Client: The target is an AlpA family transcriptional regulator from Camelimonas: MNHYEKIPQTKSERDVSAPACGAYAVRLPEAMRRTGLGRSTLYRAIAAGSLRSIKVGKCRLFRITDIEAFLEGSANG

The starting antibody Fv, with its heavy chain (HC) and light chain (LC) each numbered sequentially, is: VH: QVQLQQWGAGLLKPSETLSLTCAVYGGSFDENIWSWIRQPPGKGLEWIGEIRSDGSTDYNPSLKSRVTISVDTSKNQFSLKLSSVTAADTAVYYCARLDPFPPEERKVNWGQGTLVTVSS VL: DVVMTQSPLSLPVTPGEPASISCRSSQSLLLNPGKALLDWYLQKPGQSPQLLIYLASNRASGVPDRFSGSGSGTDFTLKISRVEAEDVGVYYCMQSTHLPPTFGQGTKVEIK

Predicted complex (target, then binder):
């Protein structure tokens, strides 16, 4: 199974065991943890369009790639 | 359509605690930012602080030692307490709602305002 | 705190004429790569503030298209292409990019 993985992850597909939980998207508390940023900062980023989100049912989620793009933009800007 | 109604005592003596409540009607309490803003008579607006539905808060540093904002999700209400008031705290106090999602459809609602007068 | 400076503070206008209000911030309001969290409010006499413009240039729902906002970074402008009698009141810019959110001093627009 699994060597030309479903890319968006280029190669790490293997590490599918564990609670690494192939989370391509996370909720706000985990986004806070991964970015090291406070809730108010992330809410402002959302309101400004700097951090994208998606809504699935009642859940607001943040794709890992969108979090990474936000951090890259903030660091370079 | 979201509506905010606010109430609380309008006349206080110095050193008392200001206490206001804001009820939210016609909308989801989730994913919103709930704020208090005040306006001294004839003057401009000052942000006091905000609370999110999970209870997290941010306060204006100028007021932080005296301010508590709380939420009661079962009643769709949030509240302001401002301790140790003085005449300088005389103002119209507004509650407000901001829905930051999605950013291109910004939704903001304000309560009707409550004049709080601190007498000497 | 980010200081928001409005100009002019008093703006008497004749109905049908354009009006322009300037707002300058002491720090950039951009959240890169997003837009500035810069809002414009109108407080009509005896009323709560109402949102006119958000993200510097977006009109809020129900706001007539005679209102427009522009600017980026530190300098922002609200324009009213043709002032009507119902446009009187105090206009405030507000930044919320930085904590604490802060307001300009207000611009009182009134009919001459």
């Amino acid at each position: 199974m699994n060597h030309y993985e479903k890319i968006p992850q280029t190669k790490s597909e293997r590490d599918v065991s564990a609670p690494a939980c192939g989370a391509y998207a996370v909720r706000l508390p985990e986004a806070m943890r991964r970015t090291g940023l406070g809730r108010s900062t992330l809410y402002r980023a959302i309101a400004a369009g700097s951090l994208r989100s998606i809504k699935v049912g009642k859940c607001r989620l943040f794709r890992i790639t969108d979090i990474e793009a936000f951090l890259e933009g903030s660091a370079n800007g | 359509q979201v509506q905010l109604q606010q109430w609380g005592a309008g006349l206080l003596k110095p050193s008392e605690t200001l206490s206001l409540t804001c009820a939210v009607y016609g909308g989801s309490f989730d994913e919103n930012i709930w704020s208090w803003i005040r306006q001294p008579p004839g003057k401009g607006l000052e942000w006091i602080g905000e609370i999110r539905s999970d209870g997290s808060t941010d306060y204006n540093p100028s007021l932080k030692s005296r301010v508590t904002i709380s939420v009661d999700t079962s009643k769709n209400q949030f509240s302001l307490k401002l301790s140790s008031v003085t005449a300088a705290d005389t103002a119209v106090y507004y509650c407000a709602r901001l829905d930051p999602f999605p950013p291109e459809e910004r939704k903001v609602n304000w309560g009707q305002g409550t004049l709080v007068t601190v007498s000497s | 705190d980010v200081v928001m400076t409005q100009s002019p503070l008093s703006l008497p206008v004749t109905p049908g004429e354009p009006a322009s209000i300037s707002c300058r911030s002491s720090q950039s309001l951009l959240l890169n790569p997003g837009k500035a969290l810069l809002d414009w409010y109108l407080q009509k006499p005896g009323q709560s503030p109402q949102l006119l413009i958000y993200l510097a240039s977006n009109r809020a729902s129900g706001v007539p298209d005679r209102f427009s906002g522009s600017g980026s970074g530190t300098d922002f402008t609200l324009k009213i292409s043709r002032v009507e009698a119902e446009d009187v009141g105090v206009y405030y810019c507000m930044q919320s990019t930085h904590l604490p959110p802060t307001f300009g001093q207000g611009t009182k627009v009134e009919i001459k």

Consultant: Every structure here, and every gain, loss or tie, is computed rather than measured.

Client: In which direction do HC Ile33 to Phe, HC Asp54 to Tyr, HC Ser56 to Leu and LC Leu37 to Ser push predicted binding?

Consultant: Sharply downward, with no reliable pose. In the parent sequence, HC Asp54 and Ser56 bond to target Arg39, HC Ile33 meets target Tyr43, and LC Leu37 covers target Arg44, Ala47 and Ala48. Losing both charge pairing and nonpolar cover may explain the drop.

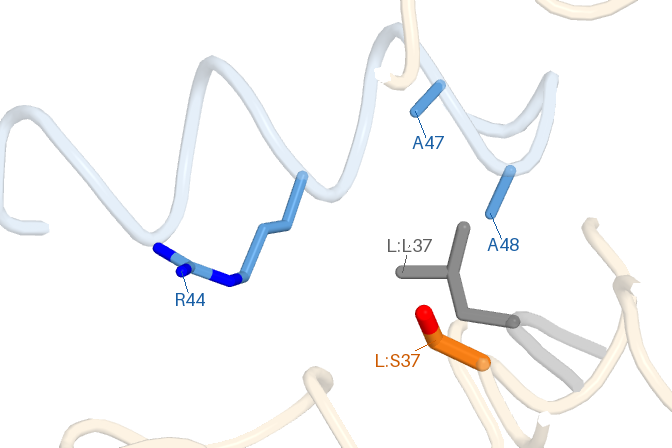
LC Leu37 to Ser near target Arg44, Ala47 and Ala48, with the old side chain gray, the new one orange and target residues blue. Only one of the repeated predictions is pictured each time, with dashes for its possible hydrogen bonds; the description keeps to bonds found in a majority of the models.

Client: Will LC Pro33 to Asn let the binder engage the target more strongly?

Consultant: No, less strongly, by prediction. The proline rests against target Ser50 and may stiffen CDR-L1, but the variant's pose is too uncertain to show what asparagine does.

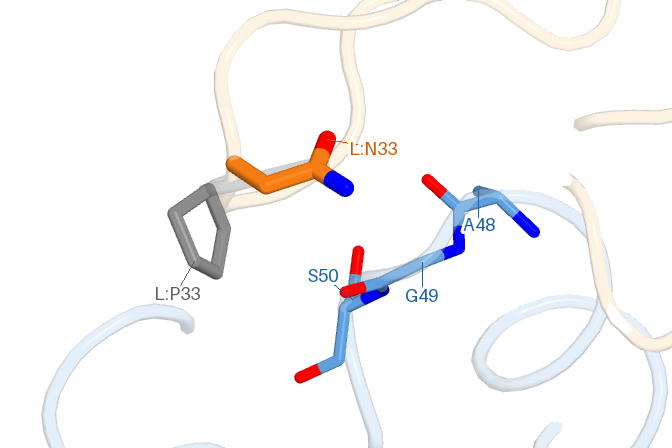
LC Pro33 to Asn, overlaid on the parent's pose, near target Ala48, Gly49 and Ser50.

Client: Up, down or flat: how does combining HC Arg52 to Tyr with LC Asn32 to Ser, Pro33 to Asn and Lys35 to Asn affect binding?

Consultant: Up, in the prediction, making this the parent sequence. HC Tyr52 removes a positive charge beside target Arg39 and lies against Arg39, Ser40 and Tyr43, plausibly relieving repulsion. LC Asn33 hydrogen-bonds to the target backbone at Ala48 and Gly49, and LC Asn35 at Ala48, while LC Ser32 touches target Gly73 without the earlier hydrogen bond. Asn33 hurts alone, so context seems to matter.

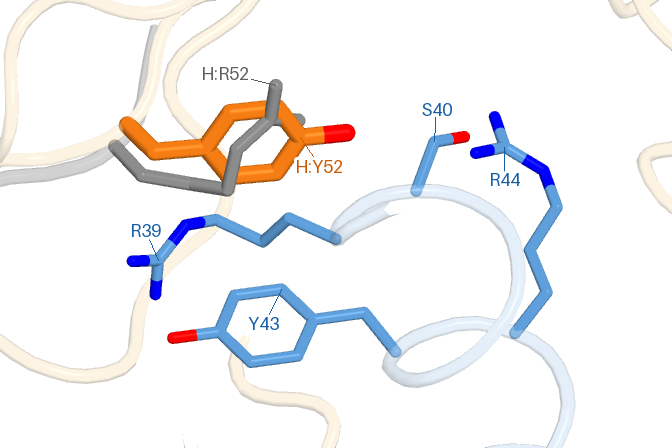
HC Arg52 to Tyr beside target Arg39, Ser40, Tyr43 and Arg44.

Client: Is this binder improved by LC Leu31 to Phe?

Consultant: It appears so, with a large predicted gain that carries forward. In the parent sequence, leucine only grazes target Ala48, whereas phenylalanine spreads across Arg44, Ala45, Ala48 and Ser50. Small alanines probably leave room for a broad ring to settle against the helix.

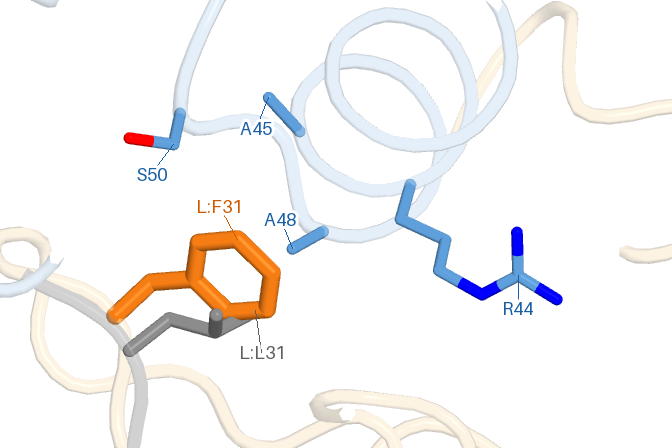
LC Leu31 to Phe beside target Arg44, Ala45, Ala48 and Ser50.

Client: Judge HC Asp54 to Pro with LC Leu37 to Gly, Leu55 to Gln and Leu99 to Met: does binding drop?

Consultant: Yes, the computed drop is steep. HC Pro54 forfeits the salt bridge to target Arg39, LC Gly37 has no side chain to cover the helix, and LC Met99 hardly reaches target Arg44. New hydrogen bonds from LC Gln55 to the target backbone at Ala47 and Ala48 apparently cannot compensate.

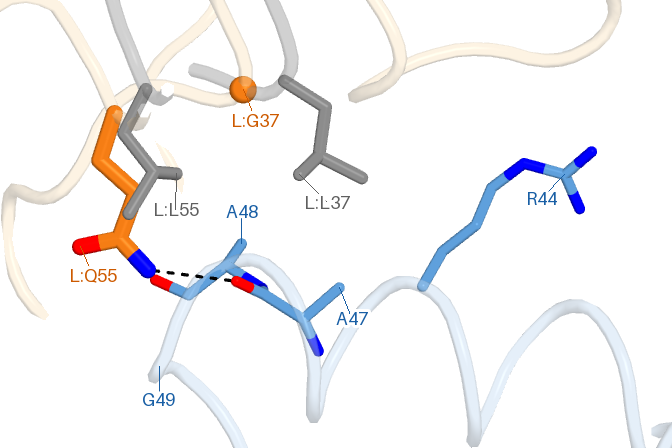
LC Leu55 to Gln and Leu37 to Gly near target Arg44, Ala47, Ala48 and Gly49.

Client: In which direction does LC Pro101 to Asp push binding?

Consultant: Nowhere; the estimate stays put, as does the parent sequence. Aspartate turns a glancing contact with target Arg44 into a salt bridge. The cost of stripping water from the charges may cancel the benefit.

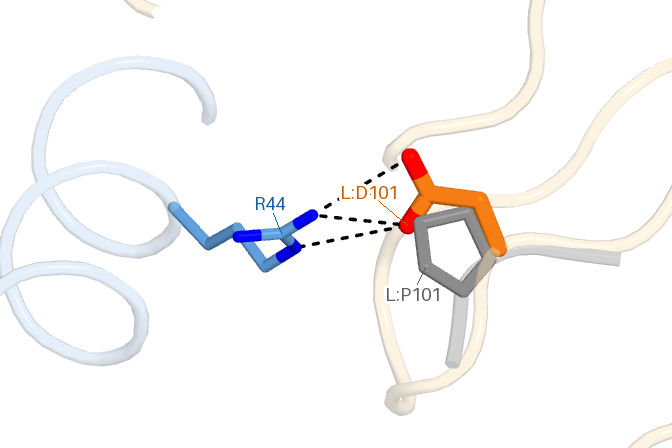
LC Pro101 to Asp beside target Arg44.

Client: Will HC Phe101 to Leu with LC Phe31 to Ser, Asn33 to Ser and Leu99 to Val strengthen engagement?

Consultant: No, it is predicted to be far weaker, with no dependable pose. Every side chain shrinks, including the LC Phe31 ring and the HC Phe101 ring that meets target Tyr43, Ile46 and Arg60. Too much contact surface probably disappears at once.

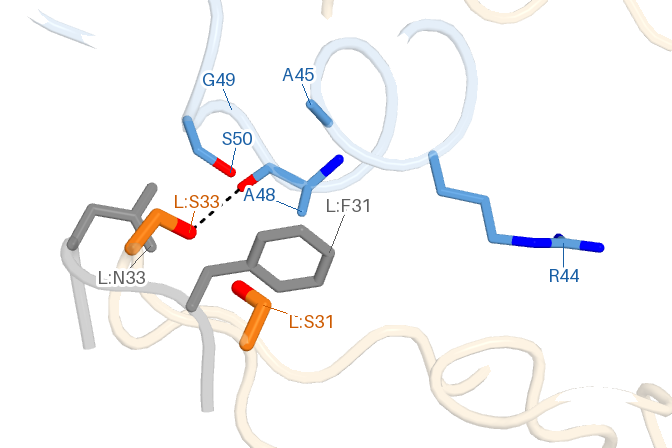
LC Asn33 to Ser and Phe31 to Ser near target Arg44, Ala45, Ala48, Gly49 and Ser50.

Client: Up, down or flat for HC Pro102 to Phe?

Consultant: Flat, as modelled, so it is not kept. Neither residue holds a steady target contact. Nearby, a backbone hydrogen bond to target Ala47 passes from HC Arg106 to HC Pro100, perhaps an even trade.

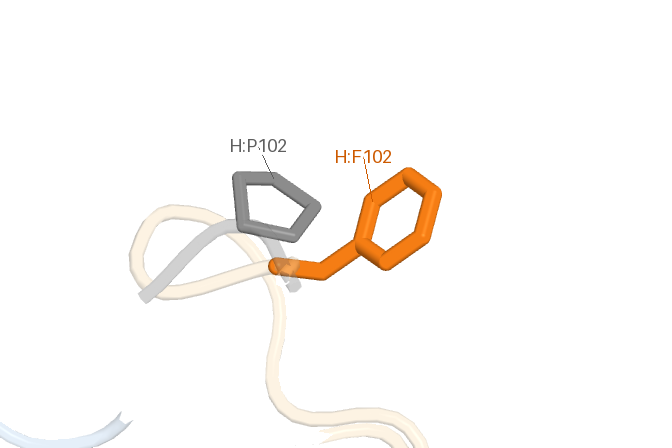
HC Pro102 to Phe, with no target residue close enough to draw.

Client: Is the binder improved by HC Ser56 to Arg, Pro100 to Leu, Phe101 to Val and Pro103 to Tyr?

Consultant: It appears not; predicted binding worsens greatly. HC Val101 loses target Tyr43 and Ile46 and only brushes Arg60. Both proline replacements give up target Ala47, and HC Arg56 puts a like charge near target Arg39. CDR-H3 seems to lose its close fit.

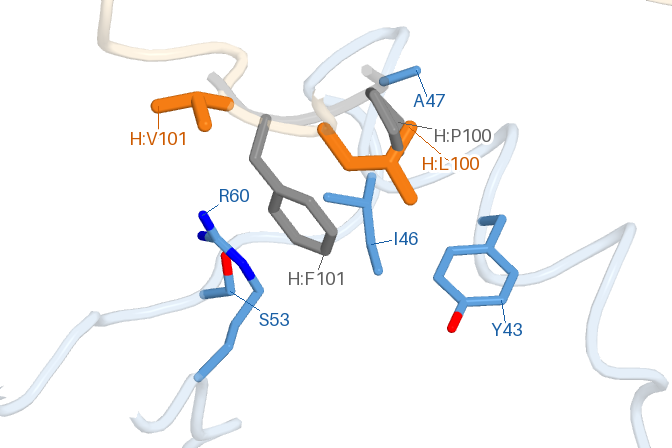
HC Pro100 to Leu and Phe101 to Val near target Tyr43, Ile46, Ala47, Ser53 and Arg60.

Client: Judge LC Thr97 to Met: does binding drop?

Consultant: Yes, the estimate drops. Where threonine skims target Arg44, methionine presses against it and adds a hydrogen bond through its own backbone. However, the HC Glu50 salt bridge to that arginine disappears, as do contacts with target Ala47 and Gly73. The new contact may disturb better ones.

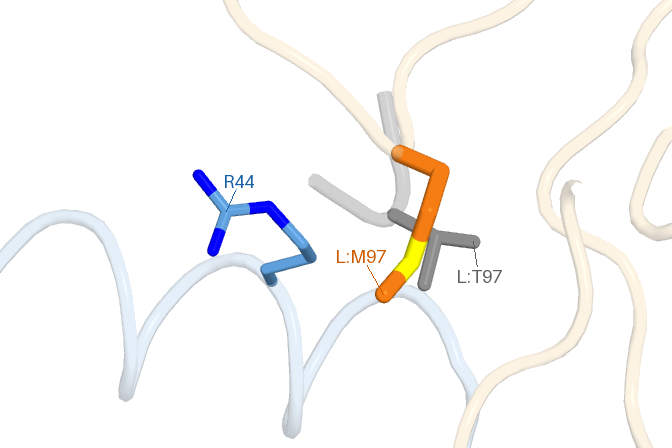
LC Thr97 to Met beside target Arg44.

Client: Which way do HC Pro100 to Phe and LC Asn35 to Arg, Leu37 to Tyr and Leu55 to Trp push binding?

Consultant: Far downward in the prediction, leaving no trustworthy pose. All the original residues sit by target Ala47 or Ala48, and every replacement is bulkier. Crowding is a reasonable guess.

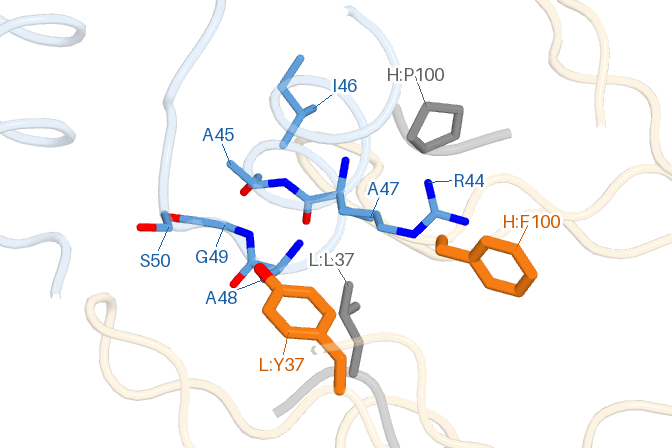
LC Leu37 to Tyr and HC Pro100 to Phe, overlaid on the parent's pose, near target Arg44 through Ser50.

Client: Will LC Ser32 to Leu let the binder engage more strongly?

Consultant: No, less strongly, as computed. Leucine trades target Gly73 for Phe70, while neighboring LC Asn33 loses its hydrogen bonds to target Ala48 and Gly49 and its contact with Ser50. The greasy side chain may pull the loop out of place.

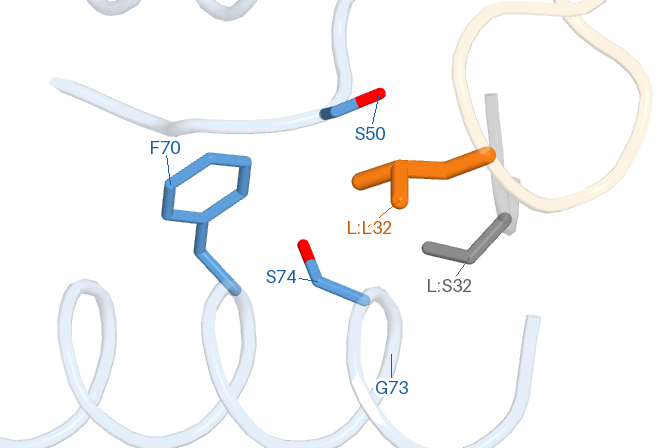
LC Ser32 to Leu near target Ser50, Phe70, Gly73 and Ser74.

Client: Up, down or flat for LC His98 to Leu?

Consultant: Flat by prediction, leaving the parent sequence unchanged. Neither side chain steadily touches the target, which probably explains the indifference.

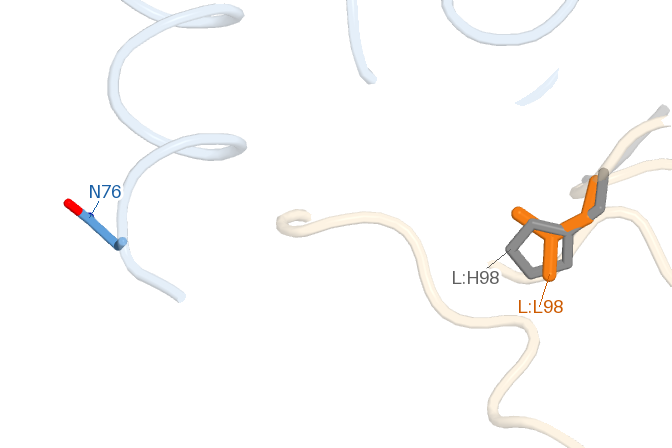
LC His98 to Leu near target Asn76.

Client: Is the binder improved by HC Ile33 to Arg, Ser56 to Asn and Phe101 to Leu, plus LC Leu55 to Thr?

Consultant: It appears not; modelled binding worsens sharply. HC Leu101 keeps target Tyr43 but loses Ile46 and Arg60. HC Arg33 still meets Tyr43, but brings positive charge to an arginine-rich face. Salt bridges from HC Glu31 to target Arg60 and HC Glu50 to target Arg44 vanish, and a new one from HC Glu105 to Arg60 seems insufficient.

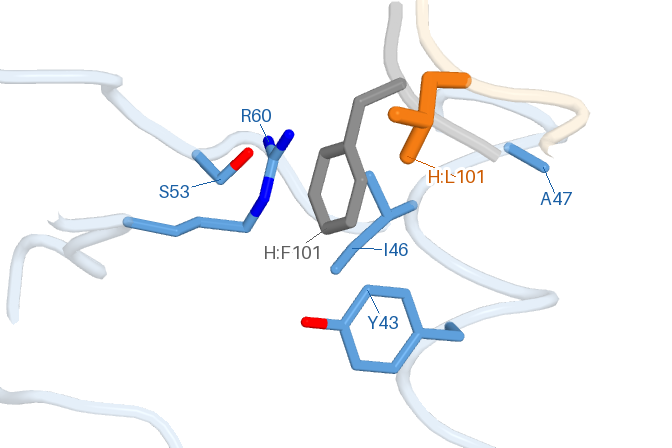
HC Phe101 to Leu near target Tyr43, Ile46, Ala47, Ser53 and Arg60.

Client: Judge HC Asp99 to Asn and Pro102 to Phe with LC Phe31 to Tyr and Pro101 to Asp: does binding drop?

Consultant: No, predicted binding climbs, and this becomes the parent sequence. LC Tyr31 keeps a ring on target Ala45, Ala48 and Ser50 but releases Arg44, which LC Asp101 now pairs with. HC Asn99 and Phe102 make no steady contact, though HC Pro100 gains a backbone hydrogen bond to target Ala47. Since HC Phe102 and LC Asp101 are each neutral alone, the gain may come from the other mutations or the combination.

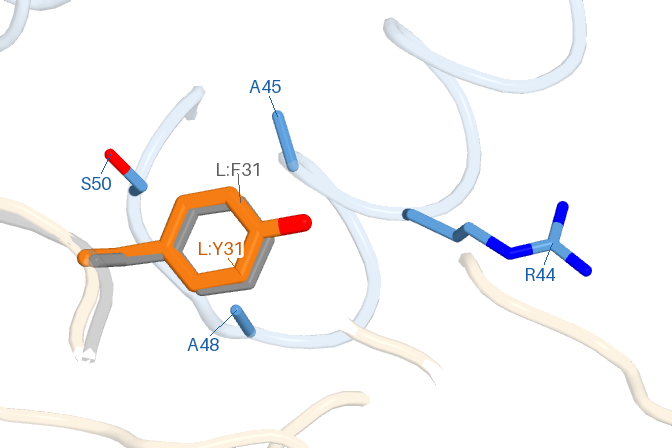
LC Phe31 to Tyr beside target Arg44, Ala45, Ala48 and Ser50.

Client: In which direction do HC Tyr52 to Glu and Phe101 to Tyr with LC Ser32 to Val and Leu55 to Val push binding?

Consultant: Steeply downward, by prediction, and the pose shifts. HC Glu52 gains a salt bridge to target Arg39 but loses Ser40. HC Tyr101 hydrogen-bonds to target Tyr43 but loses Ser53 and Phe62, and both valines make only faint contact. The added polar bonds seem not to repay the altered fit.

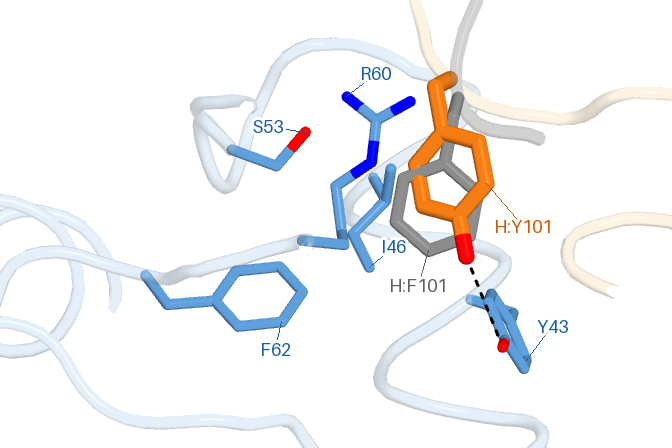
HC Phe101 to Tyr near target Tyr43, Ile46, Ser53, Arg60 and Phe62.

Client: Will HC Leu98 to Met with LC Asn35 to Lys, Ala36 to Ser and His98 to Phe strengthen engagement?

Consultant: No, it is expected to stay about as strong, so none is kept. LC Lys35 gives up the hydrogen bond to target Ala48, while LC Leu55 moves against that alanine and HC Met98 grazes target Ala47. The other mutations make no steady contact. These small changes may balance.

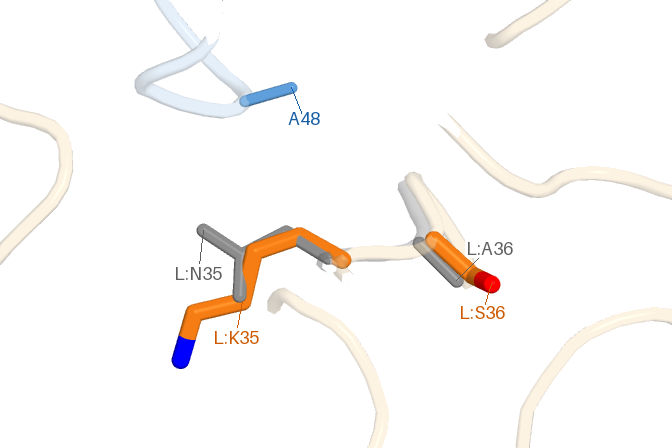
LC Asn35 to Lys and Ala36 to Ser near target Ala48.

Client: Up, down or flat for HC Tyr52 to Ile, Phe101 to Leu and Arg106 to Ser, plus LC Leu55 to Tyr?

Consultant: Far down, as computed, with no credible pose. HC Tyr52 and Phe101 both lean on target Tyr43, so removing both rings is a likelier cause than the peripheral mutations by target Ala47, though nothing separates them.

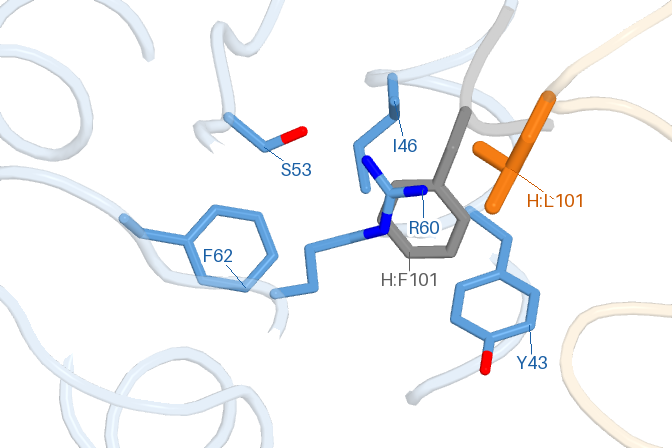
HC Phe101 to Leu near target Tyr43, Ile46, Ser53, Arg60 and Phe62.

Client: Which design is best overall?

Consultant: The one carrying HC Tyr52, Asn99 and Phe102 with LC Tyr31, Ser32, Asn33, Asn35 and Asp101. It has a confident modelled interface and is predicted to bind far better than the start: VH: QVQLQQWGAGLLKPSETLSLTCAVYGGSFDENIWSWIRQPPGKGLEWIGEIYSDGSTDYNPSLKSRVTISVDTSKNQFSLKLSSVTAADTAVYYCARLNPFFPEERKVNWGQGTLVTVSS VL: DVVMTQSPLSLPVTPGEPASISCRSSQSLLYSNGNALLDWYLQKPGQSPQLLIYLASNRASGVPDRFSGSGSGTDFTLKISRVEAEDVGVYYCMQSTHLPDTFGQGTKVEIK

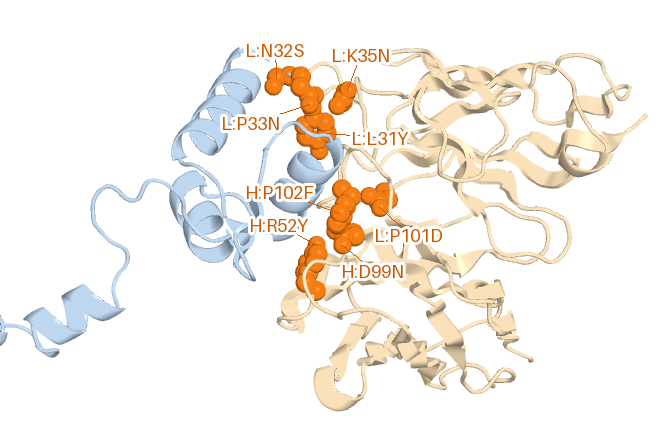
The final complex, with the target pale blue, the binder pale orange and side chains that differ from the start as orange spheres.

Client: What does this target want from a binder?

Consultant: The predictions favor close packing along the target helix from Arg39 to Ala48. An aromatic ring at LC 31, over target Ala45 and Ala48, has the clearest support. Tyr at HC 52 and Phe at HC 101 flank target Tyr43, while LC Leu37 and HC Pro100 and Pro103 cover target Ala47. Every design replacing HC Phe101 or LC Leu37 fares much worse, though always alongside other mutations.

They also favor keeping acidic partners for the target's positive charges: HC Asp54 for Arg39, HC Glu50 for Arg44, and HC Glu31 for Lys55 and Arg60. Small polar residues at LC 32 and 33 together suit the helix's end.

The predictions discourage positive charge near the target's arginines, piling bulk around its Ala47 and Ala48, and adding contacts that displace existing ones. An extra salt bridge or hydrogen bond does not by itself ensure stronger predicted binding.